Interviewer: The target is bacterial S-adenosylmethionine tRNA ribosyltransferase: MAAQNNDTRGSNRDVRTAIMQLLAARGPDKTICPSEAARRVRPDAWRPLLPIVREAAGQLAAAGTIVVQQGDRTVDVADARGPIRLALASGKSQQQNSQDEKPDP

The starting nanobody, numbered sequentially, is: QVQLQESGGGLVQPGGSLRLSCAASGSIASIALVGWYRQPPGKQREWVATILRSGETFYADSVKGRFAISRDNAKNTVYLQMNDLKPEDTAVYYCNAIERGGSSWGQGTQVTVSS

Folding the sequences together gives this model.
């Protein structure tokens, strides 16, 4: 019997909570990366949570709660390749002409 | 676009309760989330609680179990019930709404917890 008890529903709920707590605490003008949410849930074993973080981010984005960004652009997480940032769905990031914002991996 | 007005602040003794209201100028049913933030004297604004359009709620660890956020879509109002208040809860409390097109902040309401 496979004893791998990877409860993806429990992990998704924990990751959703971590995303929302981090974004709310950082405020509507800031972003987080997926590894921050994963590490908040499991600091010592967070990498396996990264796909779950992307799934939860997609759910929150579909609900209009957050946006997924690459650089200055809002993207669909399902189509995104490479590093992403998560932000509260403020819409106030219009016309950011900063050249130096770079997402951390 | 939506305008927010907080009310319900005041002076209360430790252990007391207050209910803050955040009244919106328009329908809150479509607003993605509403949050309460607070700014203690001499400190940066900090997050308190958030309620999503779905009704799901989230709390900062410092207030969990003592504060409850709720919404009444018919009255276009979000509430923060604050129980077992402590001196460290003293702050100006702000509500913030995130909607399509931007975020909106209220003007704030003062809560003072003192003997």
């Amino acid at each position: 019997m496979a004893a791998q008890n990877n409860d993806t529903r429990g992990s998704n709920r924990d990751v959703r909570t971590a995303i929302m707590q981090l974004l709310a605490a950082r405020g509507p003008d800031k972003t987080i990366c997926p590894s921050e949410a994963a590490r908040r849930v499991r600091p010592d074993a967070w990498r396996p949570l990264l796909p779950i973080v992307r799934e939860a981010a997609g759910q929150l984005a579909a609900a209009g709660t957050i946006v997924v960004q690459q650089g200055d652009r809002t993207v669909d997480v399902a189509d995104a390749r490479g590093p992403i940032r998560l932000a509260l769905a403020s819409g106030k990031s219009q016309q950011q002409n900063s050249q130096d914002e770079k997402p951390d991996p | 676009q939506v305008q927010l007005q907080e009310s319900g602040g005041g002076l209360v003794q430790p252990g007391g309760s207050l209910r803050l209201s955040c009244a919106a100028s328009g329908s809150i049913a479509s607003i993605a989330l509403v949050g309460w933030y607070r700014q203690p004297p001499g400190k940066q604004r900090e997050w308190v609680a958030t309620i999503l359009r779905s009704g799901e709620t989230f709390y900062a660890d410092s207030v969990k179990g003592r504060f409850a956020i709720s919404r009444d879509n018919a009255k276009n109002t979000v509430y923060l019930q604050m129980n077992d208040l402590k001196p460290e809860d003293t702050a100006v409390y702000y509500c913030n709404a995130i909607e399509r097109g931007g975020s909106s902040w209220g003007q704030g309401t003062q809560v003072t917890v003192s003997s």

Designer: All structures and binding effects here are computed, not measured, and may be mistaken.

Interviewer: The first round is L33F in the binder's CDR1, where leucine grazes the target's M20, T65 and L88. What is the expected affinity change?

Designer: A large decrease. No reliable pose emerges, possibly because a rigid ring cannot fit where leucine does. The starting design remains the incumbent.

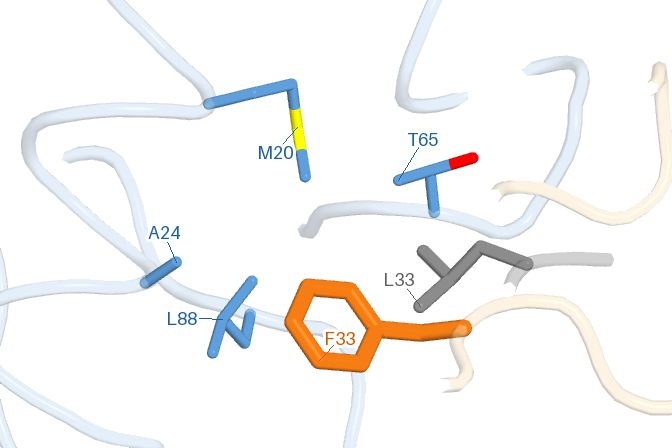
L33F near the target's M20, A24, T65 and L88, with the old side chain gray, the new one orange and target residues blue. Here and below, any dashes link polar atoms that lie close in one sampled model; a bond that most other predictions lack is treated as absent in the text.

Interviewer: In CDR3, G102 brushes the target's S90, G91 and K92. What would you expect from G102L?

Designer: Roughly unchanged binding. Leucine only skims S90, apparently finding little surface to bury, though the binder's I98 gains contact with the target's L88. The substitution is not kept.

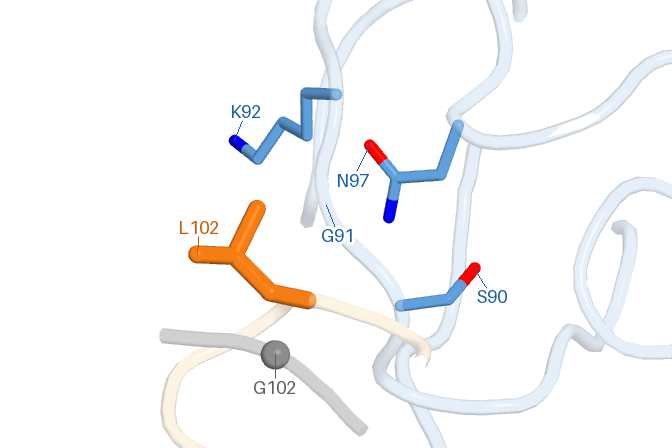
G102L near the target's S90, G91 and K92.

Interviewer: L52 in CDR2 rests against the target's T65. Does L52N compromise recognition?

Designer: Yes, recognition is predicted to suffer. Asparagine touches T65 and hydrogen-bonds to it, but the pose shifts: the binder's L33 settles on the target's L88 while I98 leaves A89. The polar bond seemingly cannot replace leucine's nonpolar fit.

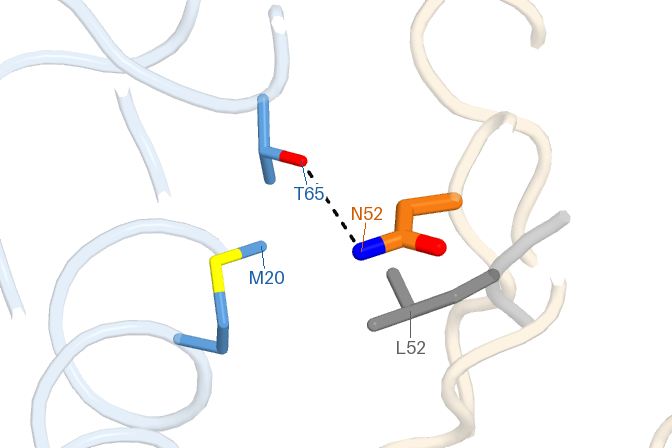
L52N near the target's M20 and T65.

Interviewer: E56, also in CDR2, forms a salt bridge with the target's R16. If we make E56D, do we lose affinity?

Designer: Yes, predicted affinity falls. The bridge survives, so the contacts don't explain it. Aspartate is one carbon shorter and may reach the arginine less comfortably.

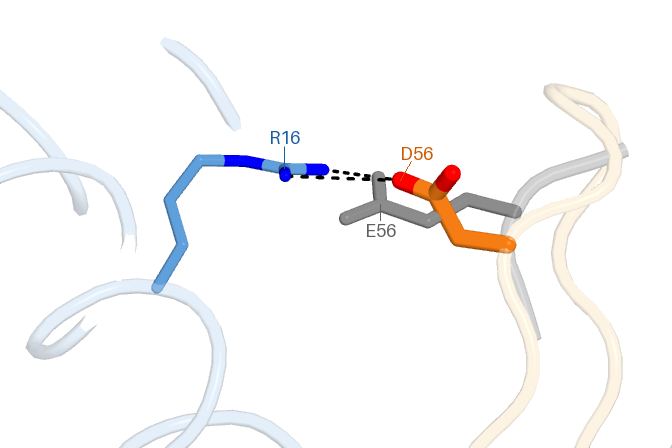
E56D near the target's R16.

Interviewer: E99 in CDR3 lightly touches the target's A89 and S90. What is the expected affinity change for E99K?

Designer: An increase, making this the incumbent. Lysine only grazes A89, S90 and G91, but the neighbouring binder residue I98 now also packs against the target's P28 and L88. The charge reversal may act indirectly, helping the loop settle.

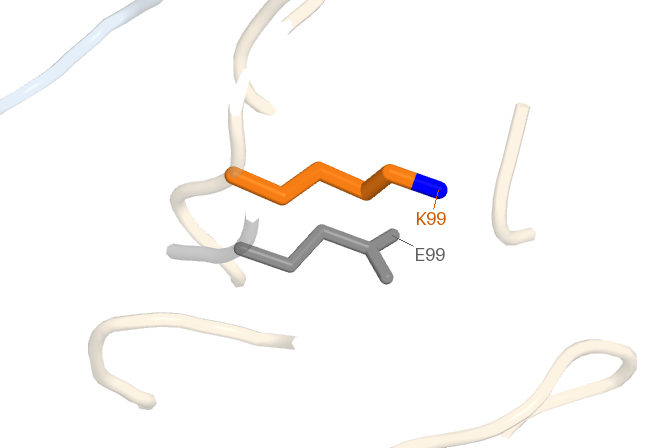
E99K, with no target residue close enough to draw.

Interviewer: With K99 in place, the binder's L52 still lies against the target's T65. What would you expect from L52N now?

Designer: Much weaker binding, likely. Asparagine merely brushes A63 and T65, and the pose moves. The binder's L33 meets T65, but I98 and W105 both lose the target's P28. In both backgrounds, leucine seems to hold the binder in register.

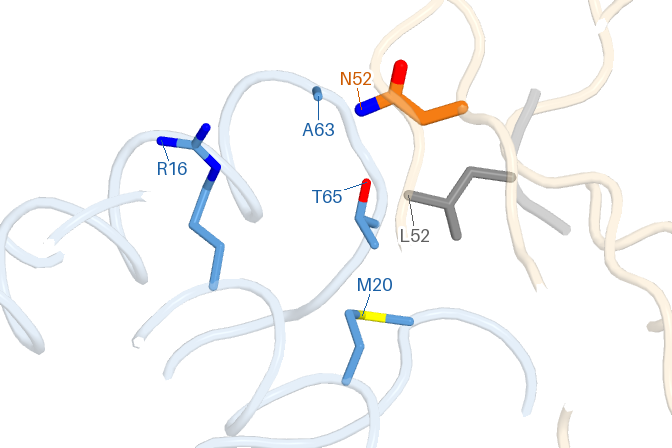
L52N near the target's R16, M20, A63 and T65.

Interviewer: The binder's G102 now skims the target's S90 and G91. Does G102E compromise recognition?

Designer: Yes, severely, the prediction says. Glutamate hardly reaches S90, and two framework contacts vanish: W47 with the target's A25, and W105 with P28. Leucine was tolerated in the starting design, so charge or polarity may matter more than size.

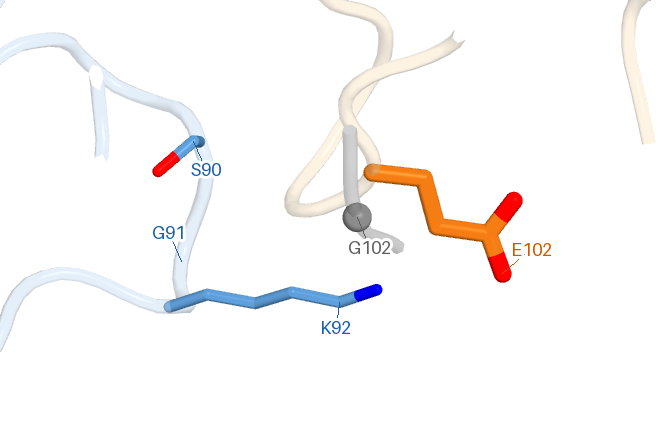
G102E near the target's S90, G91 and K92.

Interviewer: F58 in CDR2 lies against T17 and M20 on a target helix. If we make F58E, do we lose affinity?

Designer: Yes, predicted affinity falls sharply, and no dependable pose remains. The ring probably covers a nonpolar patch around the methionine, where a carboxylate would be costly to bury.

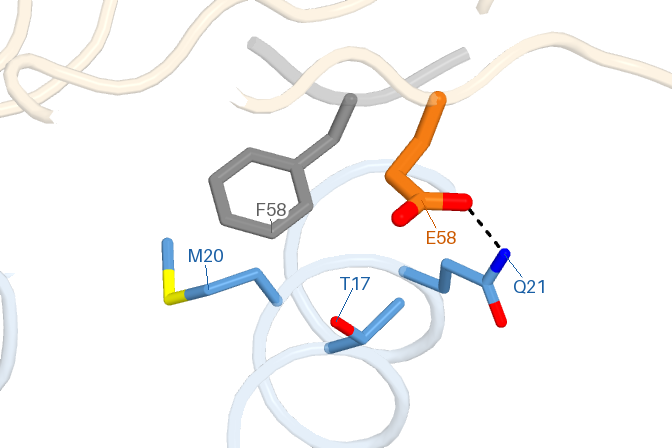
F58E near the target's T17, M20 and Q21.

Interviewer: R100 in CDR3 has no consistent contact with the target. What is the expected affinity change for R100H?

Designer: A decrease. Histidine makes no lasting contact either, so the cause is unclear. Losing positive charge near the target's tail, which carries several acidic residues, is one possibility.

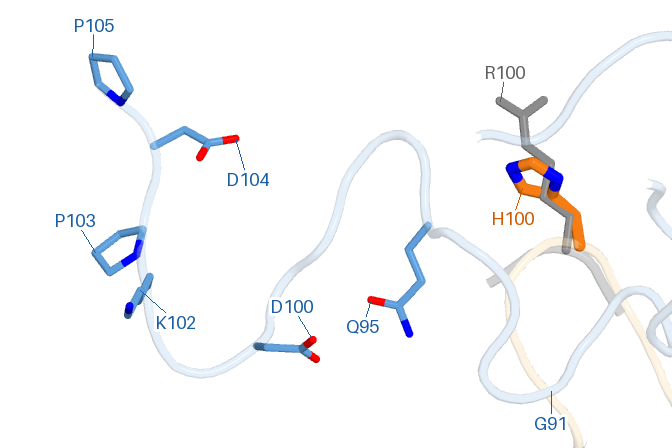
R100H near the target's G91, Q95, D100 and D104.

Interviewer: I98 in CDR3 nestles among the target's P28, L88, A89 and S90. What would you expect from I98L?

Designer: Much weaker binding, probably. Leucine keeps only L88 and A89, and the binder's W105 also loses P28. The two side chains are isomers, which suggests that this site needs isoleucine's shape, branched close to the backbone.

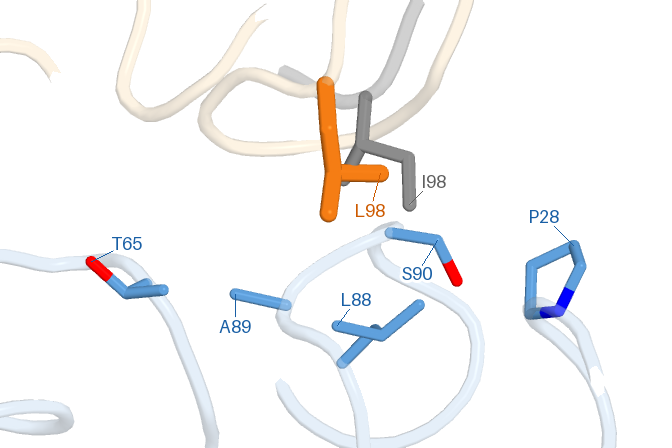
I98L near the target's P28, L88, A89 and S90.

Interviewer: The binder's K99 grazes the target's A89, S90 and G91. Does K99F compromise recognition?

Designer: Yes, predicted recognition declines. Phenylalanine just brushes S90. The binder's F58 gains contact with R16, but I98 loses P28 and L88, and framework Y37 loses its hydrogen bond to the target's A24 backbone. Lysine may support the surrounding contacts better than either glutamate or a ring.

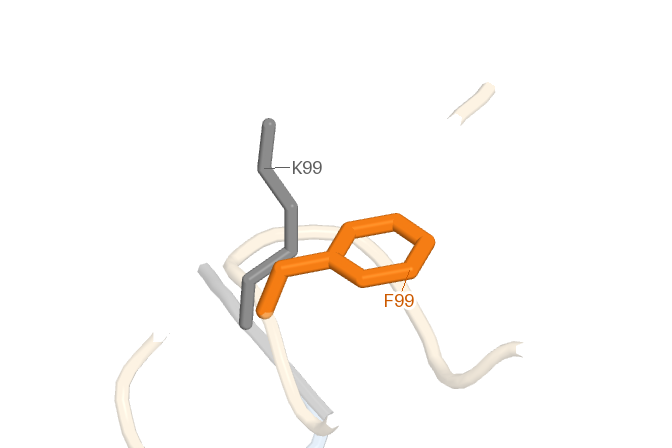
K99F, with no target residue close enough to draw.

Interviewer: Back to the binder's I98, set against the target's P28 and L88 through S90. If we make I98F, do we lose affinity?

Designer: Yes, a great deal in the model, which finds no convincing pose. A broad, flat ring presumably fits this shape-sensitive site poorly.

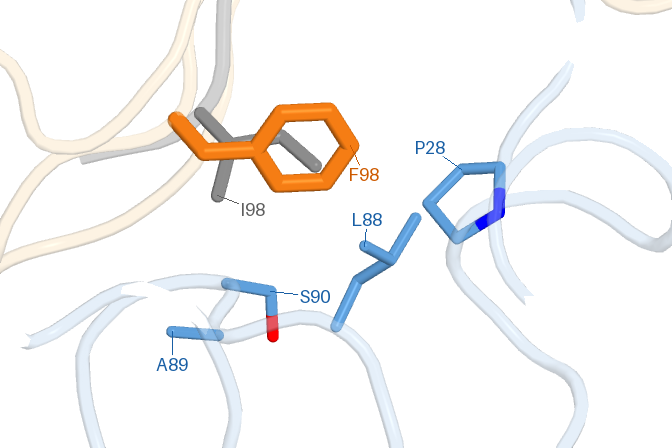
I98F near the target's P28, L88, A89 and S90.

Interviewer: S103 in CDR3 sits lightly against the target's P28 and S90. What is the expected affinity change for S103D?

Designer: A large decrease. Aspartate presses on S90, while the binder's I98 loses P28. Repulsion from the target's nearby D29 could be disturbing the loop.

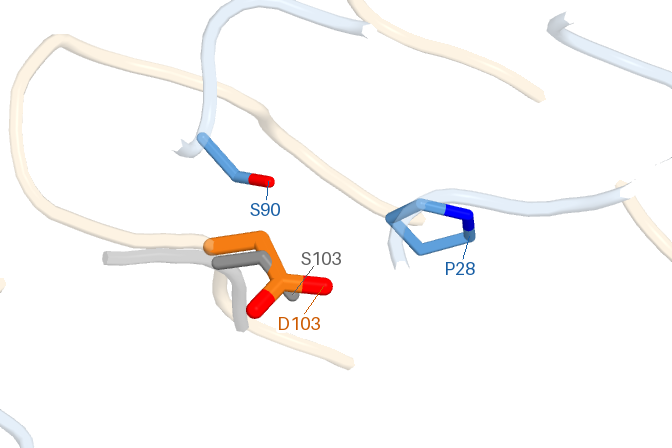
S103D near the target's P28 and S90.

Interviewer: The incumbent's I98 still contacts the target's P28, L88, A89 and S90. What would you expect from I98Y?

Designer: Far weaker binding, likely, without a trustworthy pose. Tyrosine adds a hydroxyl to the bulk of phenylalanine, and all three replacements point to a close fit around isoleucine.

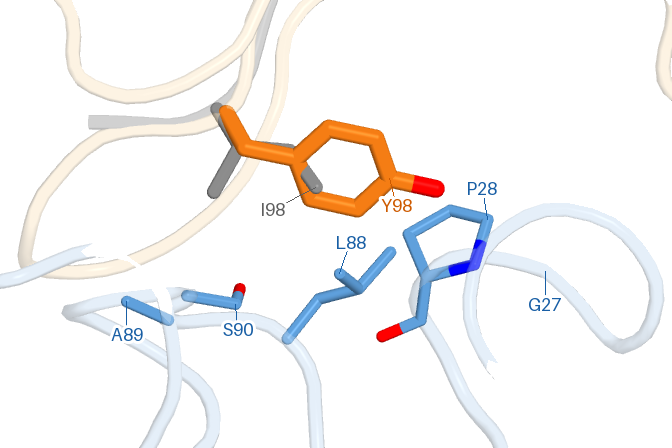
I98Y, laid onto the earlier design's pose, near the target's P28, L88, A89 and S90.

Interviewer: G101 in CDR3 brushes the target's G91 and K92. Does G101Q compromise recognition?

Designer: Yes, the predicted loss is large. Glutamine finds no stable contact and the pose shifts. Glycine may permit a backbone turn or close approach that glutamine hinders.

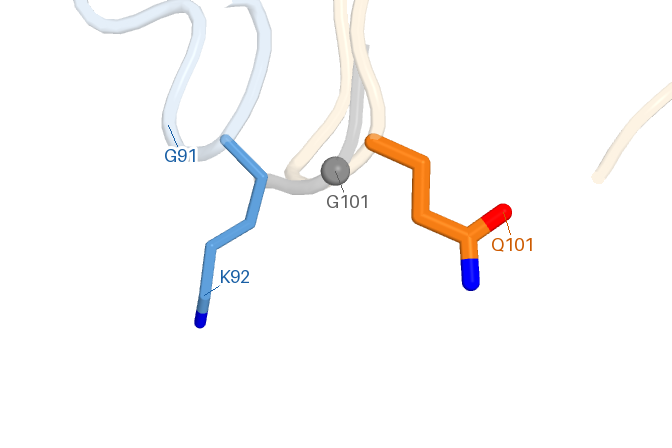
G101Q near the target's G91 and K92.

Interviewer: Consider the binder's S103 again, just touching the target's P28 and S90. If we make S103H, do we lose affinity?

Designer: No, predicted affinity holds about level. Histidine packs against both residues and hydrogen-bonds to the target's D29. There appears to be room for a larger residue compatible with that acid, but the extra contacts bring no clear gain, so serine stays.

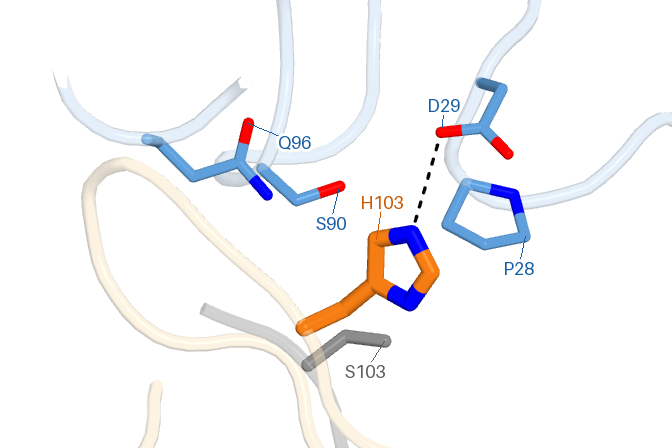
S103H near the target's P28, D29 and S90.

Interviewer: The binder's A29, in CDR1, makes no regular contact with the target. What is the expected affinity change for A29E?

Designer: An increase, and this becomes the incumbent, alongside K99. Glutamate has no persistent target contact either, so direct interactions don't explain the gain. An effect on loop conformation or long-range electrostatics is conceivable.

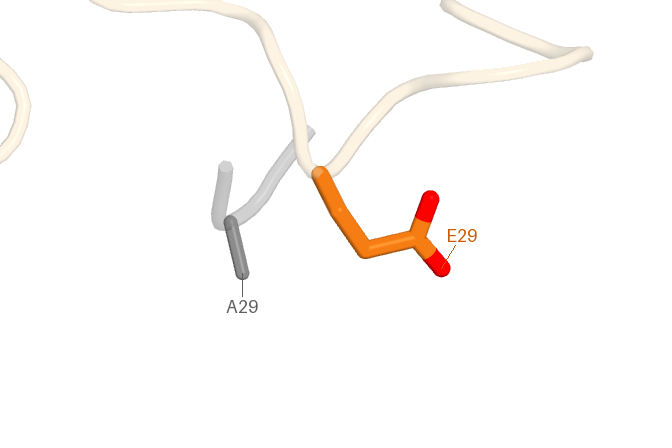
A29E, with the old binder laid onto the new pose and no target residue close enough to draw.

Interviewer: In this incumbent, G102 makes a backbone-to-backbone hydrogen bond with the target's S90. What would you expect from G102Q?

Designer: Much weaker binding, probably. Glutamine only skims A89 and S90. That bond is gone, as is the one between the backbones of the binder's G101 and the target's A89. Like glutamate, this long polar side chain seems to unsettle the loop. Leucine's tolerance was seen only in the starting design, which lacked these bonds.

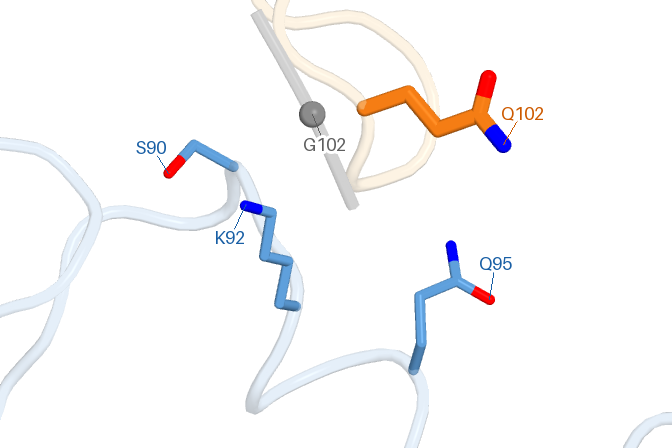
G102Q near the target's S90, K92 and Q95.

Interviewer: Y59 in CDR2 hydrogen-bonds through its backbone to the target's Q21. Does Y59H compromise recognition?

Designer: Yes, predicted recognition weakens. The bond persists, leaving no change in contacts to blame. Tyrosine may support the binder's own fold better.

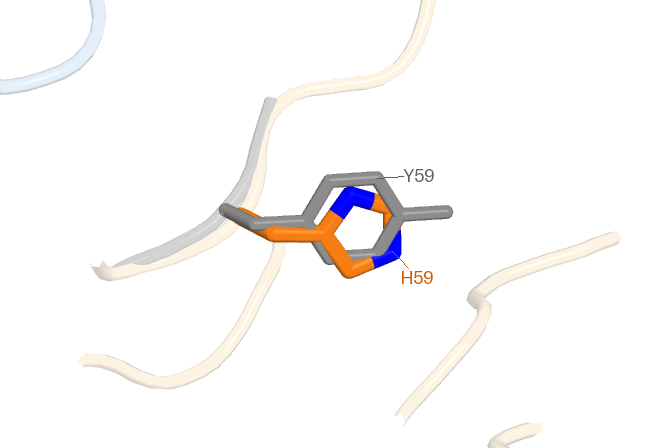
Y59H, with no target residue close enough to draw.

Interviewer: Which design comes out best overall?

Designer: The one carrying E99K and A29E. It is predicted to bind far better than the start, with a confidently modelled interface: QVQLQESGGGLVQPGGSLRLSCAASGSIESIALVGWYRQPPGKQREWVATILRSGETFYADSVKGRFAISRDNAKNTVYLQMNDLKPEDTAVYYCNAIKRGGSSWGQGTQVTVSS

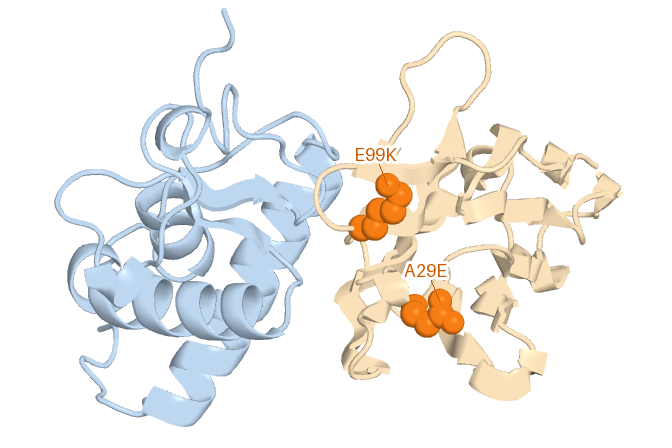
The final complex, with the target pale blue, the binder pale orange and the changed side chains as orange spheres.

Interviewer: What does this target want from a binder?

Designer: Along the target's helix from R16 to A25, the predictions favor glutamate at binder position 56 for the R16 salt bridge and phenylalanine at 58 over T17 and M20. The binder's Y59 bonds to Q21 and Y37 to the A24 backbone, while W47 covers Q21, A24 and A25. Leucine at 52 suits the target's T65.

At the target's L88 through S90, they favor isoleucine at 98, with glycines at 101 and 102 pairing backbones with A89 and S90, and the binder's W105 resting on P28. With little or no direct contact, the preferred binder residues are K99, R100 and E29.

They argue against rings at binder positions 33, 98 and 99, leucine at 98, asparagine at 52, a shorter acid at 56, histidine at 59 or 100, acids at 58, 102 and 103, and glutamine in place of either glycine. An added hydrogen bond or contact does not by itself improve predicted binding, especially when existing packing is disturbed.